# Reading a minibinder interface on AIM32

A proline, its rigid ring set in a surface loop, lies against the binder's third helix at this site on altered inheritance of mitochondria protein 32 (AIM32) from Eurotiomycetidae. Every structure and binding change here is computed by a model, not measured.

Target: MVHRCVPVPMILFSTLRSTKPCIHSNRLRLRRQLISRNSSASSRRITIPPPVPVTPSCPEPTCPCAPTPEMPEGLEIDHEHSLNGTMAPYSQQVLILTGQRDWRSTTPIVVDDPGTLHGSNPLPYNNIMITNTSFQPQHSTGTGAATTASVLLFPSFRYIPKTPLDEVGLDAFVRGFLLPTTLHPAHDPLPASQKECMRRVPTLQHSFFPDMARIRHSPTILICGHGHRDQRCGIMGPLLQTEFRRVLRAKGFRVSGGEENGDGAFTDVAGWANVGLISHIGGHKYAGNVIIYLPPSMSSAGSREGGPVSLAGKGIWYGRVEPRHVEGIVQETVLGGRVISDHFRGGVGADGEILRL

Starting binder: MNSPEAHRELFALMLEYLATGGTEKDIEKFRKKIEKLFKQAKEDGLTYAERLKLHDQVQFFMQMYIDDDETEDFLQDLRKEYVD

Co-folded model of the target and the binder:
């Protein structure tokens, strides 16, 4: 704690206020014609075996599914662009547990205005994706300003129920969990003492966050439901959440929430799964955006070859997911450890490596 | 320019955009400056891997802080013209 490192330069997210109206009437087709016509970019890459098991398409459902609703006029879901490679390339995702199912575009409810984890964007080349989620926080803030926030970290698979929101606590959080272990080469010319202050300090994890837990057993399914940001996500998110809960329960998982308790608390117990809504993650025109985090110790009781072990410790992003795909995704990805390539946007490995097909 | 210089220029453009009100006009200016940066990077001989890493940073920023209806098209077109 008594380190004399100069604080890492920080970017305040609160100054980026996306206050644009929800109305984007201009498609600007002519203005975007700055570049040659499209072609299948993925087909021109070097052909190597995929780093994870793959199946080309989502299996047909075995039961009737909720219909996919029509999107508002002018906000249709894009079916023309290739999804592979459209995942935001992040090293870690920080999920702030809010107990809310939708959010203002600029701030999580438990973070003060200017609306950021103060000092939470530690480096320009270390992409930290900060999102809200619908899971219930450990401590309610219904009577006043919050002094802590409950957070989840992926793909490091950590749960911190009480992250201090004061300057000292947030500095410890950034330095203990979010700073990179290996610096980007753009920093090579900096003095060695400055570079050392820019690296993660793992000893802070234990000393400042004694209640931190590792996520070992339960898969976590996160669905963009940020309706204030984009109506397509607001329509698809809750619909898919309901369908994932139903299918997971039918496959023998216990799943919190959905009825009397809203989205429920985050639970890391063998045989349980977590299904929550999240705020904006990019690519809203592909709505039906789903992230699946499979914990490092997860075993697949219903699967044999190529089960969750092959995807253990990874995050898999799918786009254009509809209710009719949910059973196949649970069967192939959550239980079977295979990626469905037709819906794949990207993946993240245990050390923050980006997975592409 | 070299790859570290390109990344520093990109970071400066991001900070410049964040200092604006984020209007449609501000977004258009940002996109134009990004395109010029990538054109320069390709002309100066940055490798495919270096241009792809630069594109990753732009993609993250635009998807998180802009993501307007043109963002995905712009990112795909930028990649096809100046990265691939």
């Amino acid at each position: 704690m008594v380190h004399r490192c100069v604080p890492v330069p920080m970017i305040l997210f609160s100054t980026l206020r996306s206050t644009k109206p929800c109305i984007h009437s201009n498609r600007l087709r002519l203005r975007r014609q700055l570049i040659s016509r499209n072609s299948s970019a993925s087909s021109r890459r070097i052909t190597i075996p995929p780093p994870v098991p793959v199946t080309p398409s989502c299996p047909e459902p075995t039961c009737p599914c909720a219909p996919t609703p029509e999107m508002p006029e002018g906000l249709e879901i894009d079916h023309e662009h290739s999804l592979n490679g459209t995942m935001a390339p992040y090293s870690q995702q920080v999920l702030i547990l809010t107990g809310q199912r939708d959010w203002r575009s600029t701030t999580p409810i438990v973070v003060d205005d200017p609306g950021t984890l103060h000092g939470s964007n530690p480096l320009p080349y270390n992409n930290i994706m900060i999102t809200n989620t619908s899971f219930q926080p450990q401590h309610s803030t219904g009577t006043g300003a919050a002094t802590t926030a409950s957070v989840l970290l992926f793909p490091s698979f950590r749960y911190i129920p009480k992250t201090p929101l004061d300057e000292v606590g947030l500095d410890a959080f950034v330095r203990g969990f979010l700073l990179p272990t290996t610096l980007h080469p753009a920093h090579d010319p900096l003095p060695a003492s400055q570079k050392e202050c820019m690296r993660r300090v793992p000893t802070l994890q234990h000393s400042f966050f004694p209640d931190m837990a590792r996520i070992r057993h339960s898969p976590t399914i996160l669905i963009c439901g940020h309706g204030h940001r984009d109506q397509r996500c607001g329509i698809m998110g809750p619909l898919l959440q309901t369908e994932f809960r139903r299918v997971l329960r039918a496959k023998g998982f216990r799943v919190s929430g959905g009825e009397e308790n809203g989205d429920g608390a985050f639970t890391d117990v063998a045989g349980w799964a977590n299904v929550g809504l999240i705020s904006h993650i990019g690519g809203h025109k592909y709505a039906g955006n789903v992230i699946i985090y499979l914990p490092p110790s997860m075993s697949s009781a219903g699967s044999r070859e190529g089960g969750p072990v092959s995807l253990a410790g990874k995050g898999i992003w799918y786009g254009r997911v509809e209710p009719r795909h949910v059973e196949g995704i649970v069967q192939e990805t959550v239980l079977g450890g295979r990626v469905i390539s037709d819906h794949f946007r990207g993946g993240v490995g245990a050390d923050g490596e980006i997975l592409r097909l | 320019m070299n790859s570290p210089e390109a990344h520093r220029e990109l970071f400066a453009l991001m900070l410049e955009y964040l200092a604006t009100g984020g209007t449609e006009k501000d977004i258009e200016k940002f996109r134009k400056k990004i395109e010029k940066l990538f054109k320069q990077a390709k002309e100066d001989g940055l490798t495919y891997a270096e241009r792809l890493k630069l594109h990753d940073q732009v993609q993250f920023f635009m998807q998180m802080y802009i993501d307007d209806d043109e963002t995905e098209d712009f990112l795909q077109d930028l990649r096809k013209e100046y990265v691939d």

Each mutant is compared with the parent, the best design up to that point. Substitutions are always in the 84-residue binder.

## The helices and the central loops

Problem: Suppose Ala6→Phe/Glu35→Asp is introduced. What happens to predicted binding?

Solution: It improves, and this mutant becomes the parent. Neither position, in helices 1 and 2, touches the target steadily before or after, so contacts leave the gain unexplained.

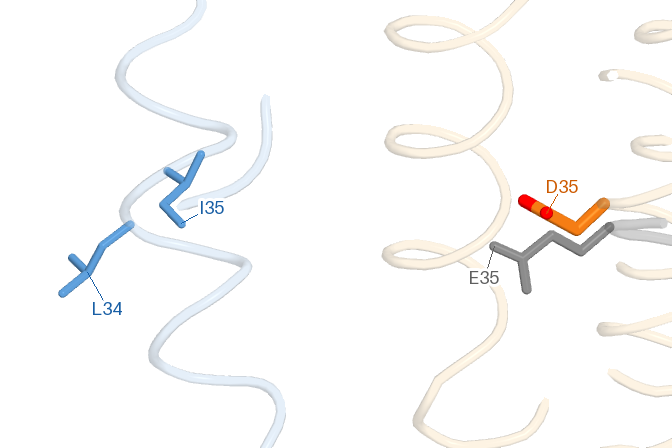
Glu35→Asp near target Leu34 and Ile35, with the old side chain gray, the new orange and the target blue. Only one of the repeated predictions is pictured each time, with dashes for its possible hydrogen bonds; the description keeps to bonds found in a majority of the models.

Problem: Is Gln59→Phe/Glu70→Gln preferred over the parent?

Solution: No, it is predicted to bind far worse. Gln59, in helix 3, hydrogen-bonds to the backbone of target Gly85, Thr86 and Met87. Phenylalanine lies against this loop but cannot supply those bonds, a likely cost. Position 70 has no steady contact either way.

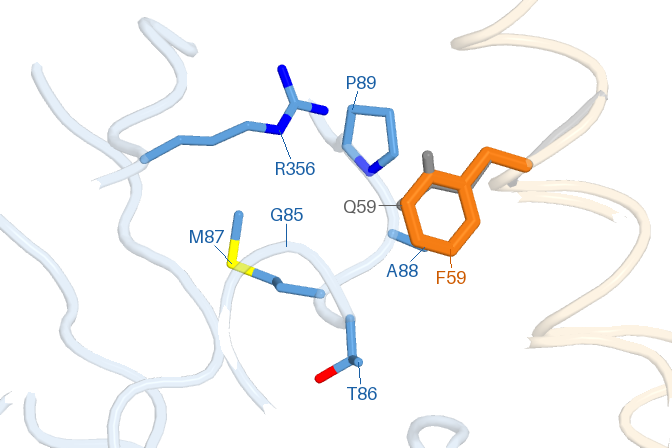
Gln59→Phe by target Gly85 to Pro89, with the old binder overlaid on the new pose.

Problem: What does Phe60→Leu/Lys80→Arg do to affinity?

Solution: It sharply reduces predicted affinity. Phe60, in helix 3, rests on target Pro89, Tyr90, Asn127, Ile128 and Met129. Leucine reaches only target Ala88 and Asn127, suggesting it is too small for this largely nonpolar patch. Arg80 picks up target Ser36, and the pose shifts.

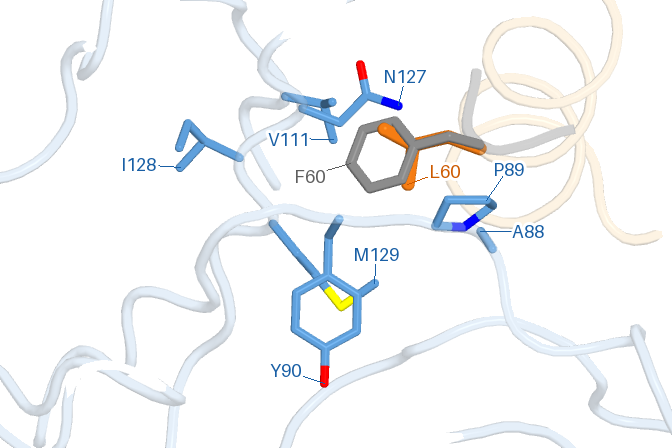
Phe60→Leu among target Pro89, Tyr90 and Asn127 to Met129.

Problem: Suppose the binder carries Asp56→Asn/Phe60→Asp. How does it fare?

Solution: Predicted binding weakens greatly, and no reliable pose emerges. Asparagine lacks the charge behind Asp56's salt bridge to target Arg356, while aspartate replaces Phe60's greasy ring with a charge. Either could be responsible.

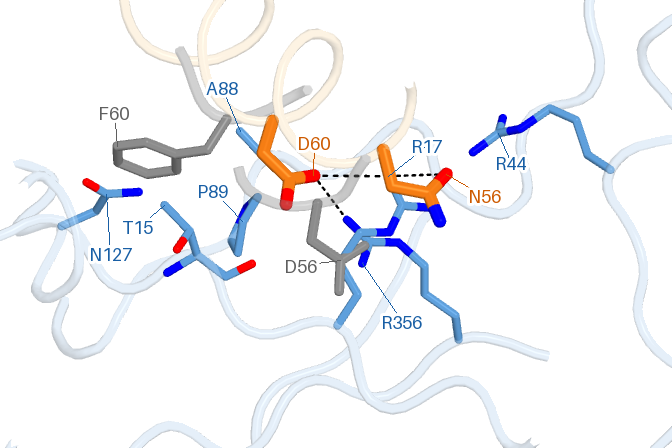
Asp56→Asn/Phe60→Asp with target Pro89, Asn127 and Arg356.

Problem: Would Asp56→Glu/Gln57→Ile engage the target better?

Solution: No, the model prefers the parent. Glu56 keeps its charge and still touches target Pro89, yet loses the bridge to target Arg356, so length may matter too. Its helix 3 neighbour, now Ile57, trades target Tyr125 for Pro124, and binder His7 leaves target His184.

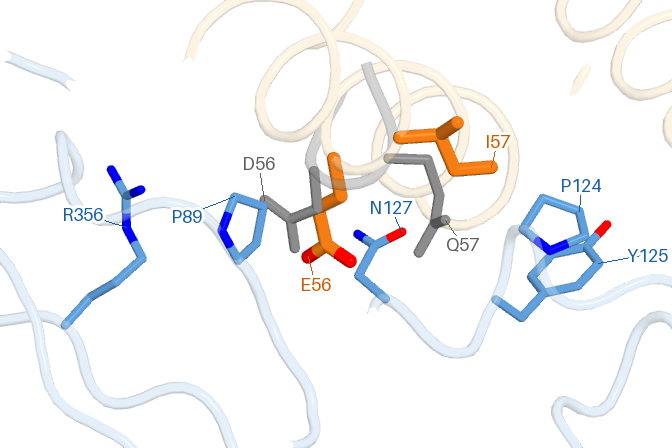
Asp56→Glu/Gln57→Ile beside target Pro89, Pro124, Tyr125 and Arg356.

Problem: How does Gln57→Asn/Gln59→Glu affect affinity?

Solution: Predicted affinity falls steeply. Asn57 leaves target Tyr125 and hydrogen-bonds to the backbone of target Pro124. Glu59 still touches target Pro89 but loses the loop's hydrogen bonds, plausibly because a carboxylate, though shaped like an amide, cannot donate to backbone carbonyls.

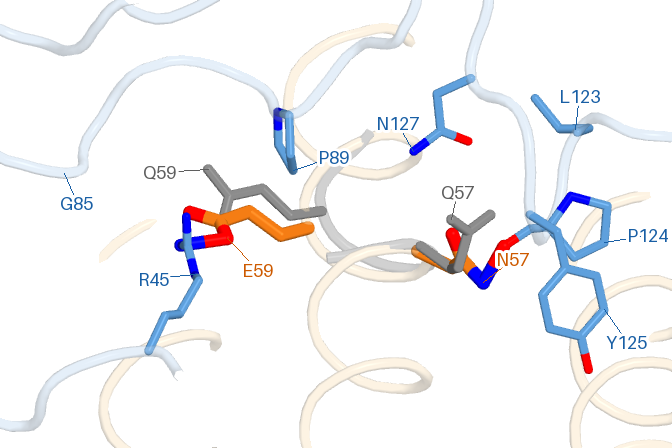
Gln57→Asn/Gln59→Glu near target Gly85, Pro89, Pro124 and Tyr125.

Problem: Suppose Gln57→Leu/Gln59→Met is made. What follows?

Solution: Binding is expected to weaken. Leu57 gives up target Tyr125 and only grazes Pro124 and Asn127. Flexible Met59 settles against target Thr86 to Ala88 without hydrogen bonds, again suggesting that packing cannot stand in for the amide.

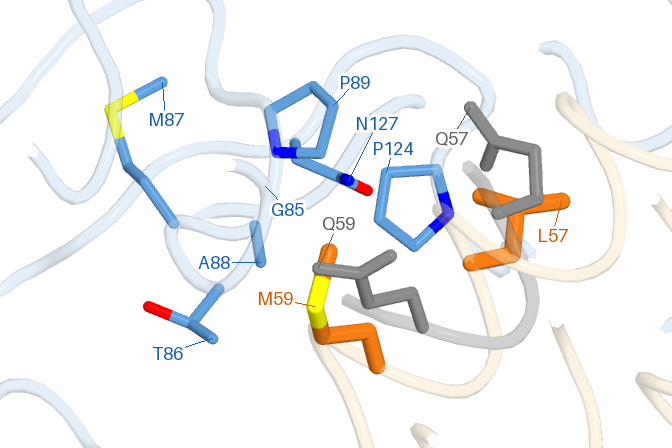
Gln57→Leu/Gln59→Met with target Thr86 to Ala88, Pro124 and Asn127.

Problem: Is Phe60→Leu/Ile66→Trp favored over the parent?

Solution: No, predicted binding is far weaker, with no trustworthy pose. Leucine again removes the ring from the patch around target Met129. Ile66, ending helix 3, bonds to target Arg229 through its backbone; tryptophan's bulk might disturb this, but its share is unknown.

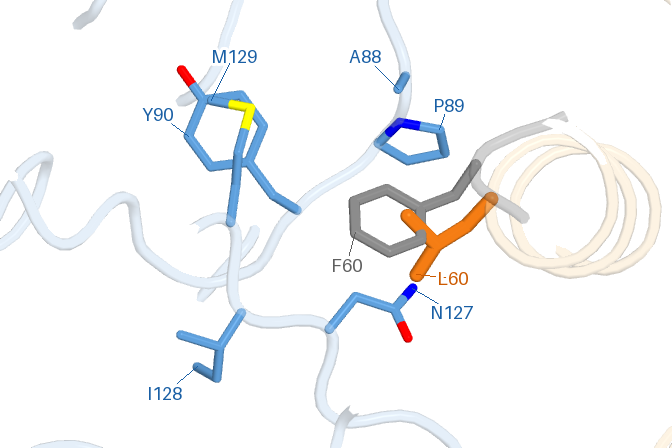
Phe60→Leu by target Pro89, Tyr90 and Asn127 to Met129.

## Helix 4 and the neighbouring loops

Problem: What does Glu24→Gln/Glu72→Phe do to affinity?

Solution: It greatly lowers predicted affinity and leaves the pose uncertain. Glu24, in helix 2, has no steady contact in the parent. Glu72, in helix 4, lies against target Gly283 and Lys285 and hydrogen-bonds to Tyr286, a polar setting that probably suits phenylalanine poorly.

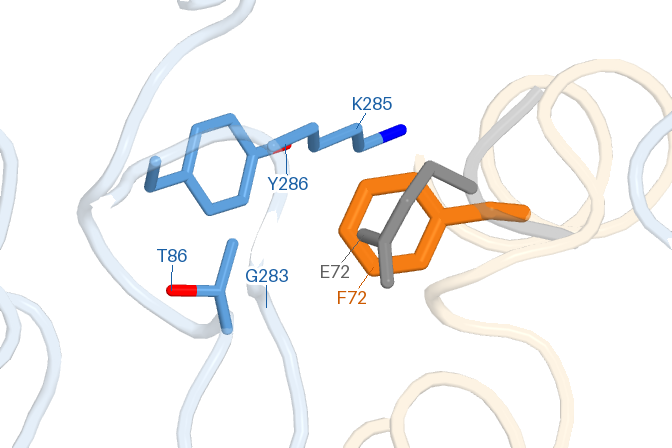
Glu72→Phe near target Gly283, Lys285 and Tyr286.

Problem: Suppose helix 4 receives Glu70→Asp/Asp77→Glu. What happens?

Solution: Predicted binding improves, making this the new parent. Asp70 gains contact with target Leu28, while Glu77 drops a hydrogen bond to target Ser36. The pose shifts, and binder Asp67 gains hydrogen bonds to target Arg229 and His280. Both substitutions conserve charge, so a subtle change in fit may be responsible.

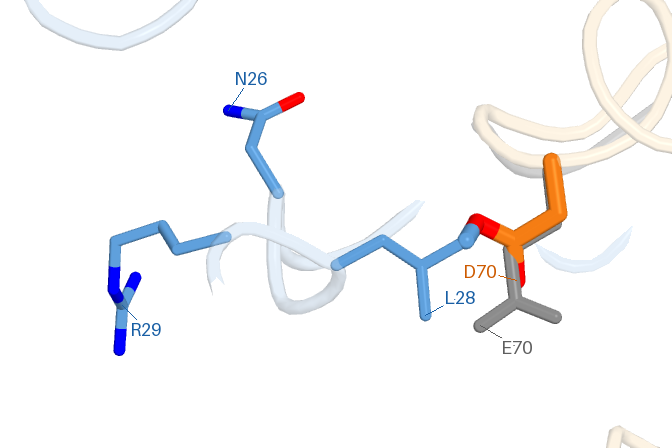
Glu70→Asp beside target Asn26, Leu28 and Arg29.

Problem: Would Gln63→Tyr/Asp84→Pro be preferred?

Solution: No, it is computed to bind much worse. Gln63, in helix 3, hydrogen-bonds to the backbone of target Thr86 and Ala88. Tyrosine keeps the Thr86 bond and spreads onto target Gly282 and Gly283, but loses the Ala88 bond; its bulk may explain the shifted pose. At the binder's tail, Pro84 loses only a glancing touch on target Ser42.

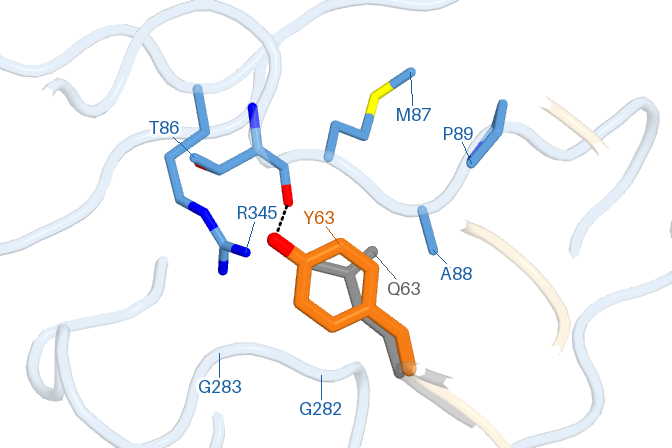
Gln63→Tyr with target Thr86 to Pro89, Gly282 and Gly283.

Problem: Where does Arg8→Tyr/Gln59→Tyr take affinity?

Solution: Far lower, the model predicts. Arg8, in helix 1, hydrogen-bonds to the backbone of target Ala186 and lies along Pro189; tyrosine merely brushes target Leu190. Tyr59 bonds to the backbone of target Thr86 instead of Gly85 and Met87. Both rings seem poor replacements for flexible hydrogen-bond donors.

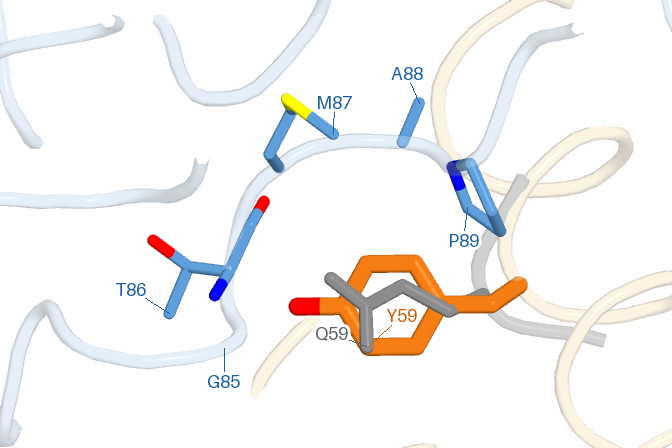
Gln59→Tyr against target Gly85 to Pro89.

Problem: Suppose Glu72→Gln/Asp73→Asn is introduced. How does binding respond?

Solution: It is predicted to weaken greatly. Gln72 stays on target Lys285 and Tyr286 but leaves Gly283. Asn73 loses a hydrogen bond to target His81, and the salt bridge to target Lys285 becomes a neutral hydrogen bond. That lysine probably favors negative charge nearby.

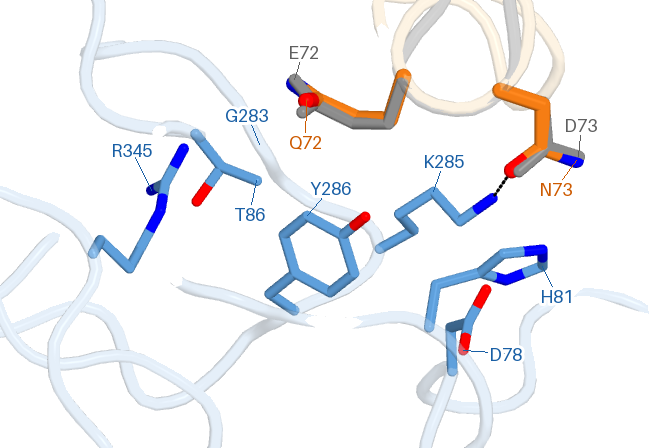
Glu72→Gln/Asp73→Asn near target His81, Lys285 and Tyr286, with the old binder overlaid on the new pose.

## The rim of the site

Problem: Does Arg8→Leu/Leu52→Ile outperform the parent?

Solution: No, its predicted binding is far poorer. Leu8 cannot hydrogen-bond to target Ala186 and scarcely reaches it or Tyr125. In helix 3, Leu52 leans on target Arg356, which the beta-branched isoleucine only skims. Lost reach at either position could contribute.

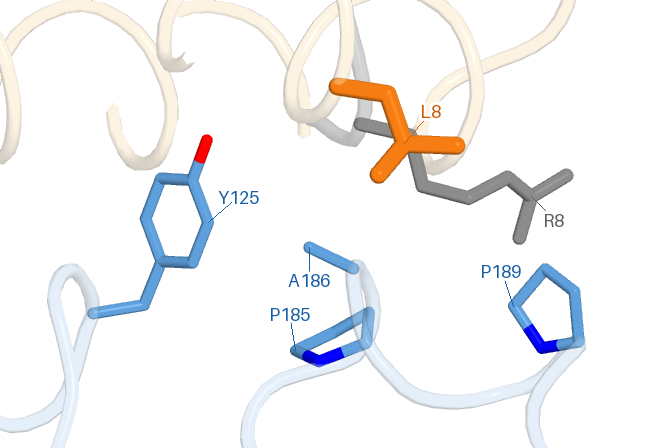
Arg8→Leu near target Tyr125, Pro185, Ala186 and Pro189.

Problem: What does Leu52→Arg/Asp67→Gly do to affinity?

Solution: It raises predicted affinity, and the mutant is kept. Arg52 still leans on target Arg356, despite their like charges. Gly67, in the loop before helix 4, gives up hydrogen bonds to target Arg229, His280, Gly283 and His284, so local contacts do not explain the gain. Glycine's flexibility may allow the accompanying shift, in which binder Asp69 forms a salt bridge with target Arg232 and binder Leu18 moves onto target Pro122.

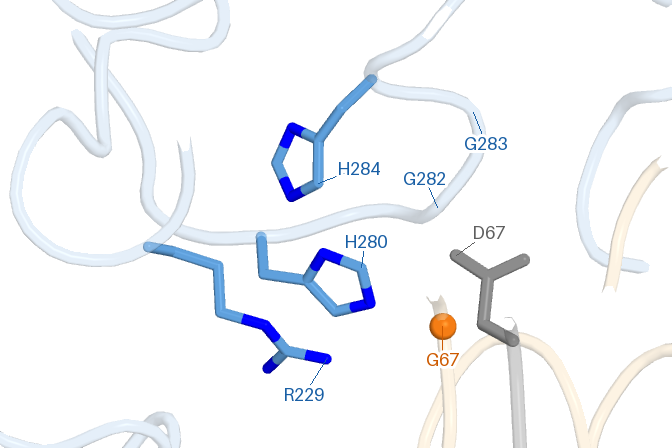
Asp67→Gly beside target Arg229, His280 and Gly282 to His284.

## What the target asks of a binder

The best design carries Ala6→Phe/Glu35→Asp/Leu52→Arg/Asp67→Gly/Glu70→Asp/Asp77→Glu. It has a confidently modelled interface and is predicted to bind far better than the starting binder.

Final binder: MNSPEFHRELFALMLEYLATGGTEKDIEKFRKKIDKLFKQAKEDGLTYAERRKLHDQVQFFMQMYIGDDDTEDFLQELRKEYVD

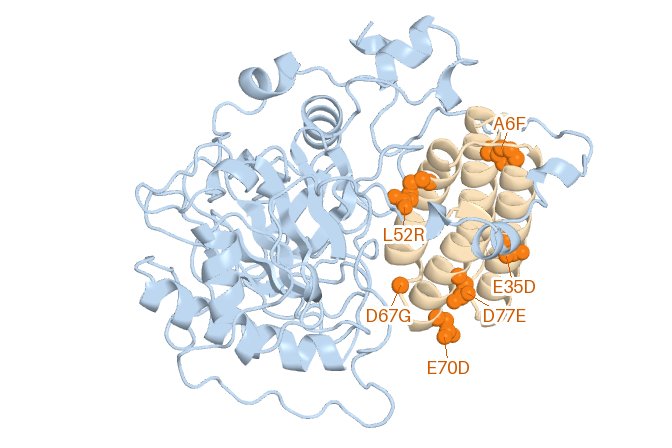
The final complex, with the target pale blue, the binder pale orange and side chains changed from the start as orange spheres.

Because substitutions come in pairs, the lessons for single positions are inferences. In helix 3, the predictions favor a broad aromatic at 60 for the patch spanning target Pro89 and Met129, glutamines at 59 and 63 for the backbone of target Gly85 to Ala88, and a short acid at 56 for target Arg356. On the flanks, they favor arginine at 8 for target Ala186 and acids at 72 and 73 around target Lys285.

They disfavor shrinking Phe60, neutralizing those acids, or trading backbone hydrogen bonds for bulk. The predicted gains come with changes at the rim or away from the interface, leaving these central side chains in place.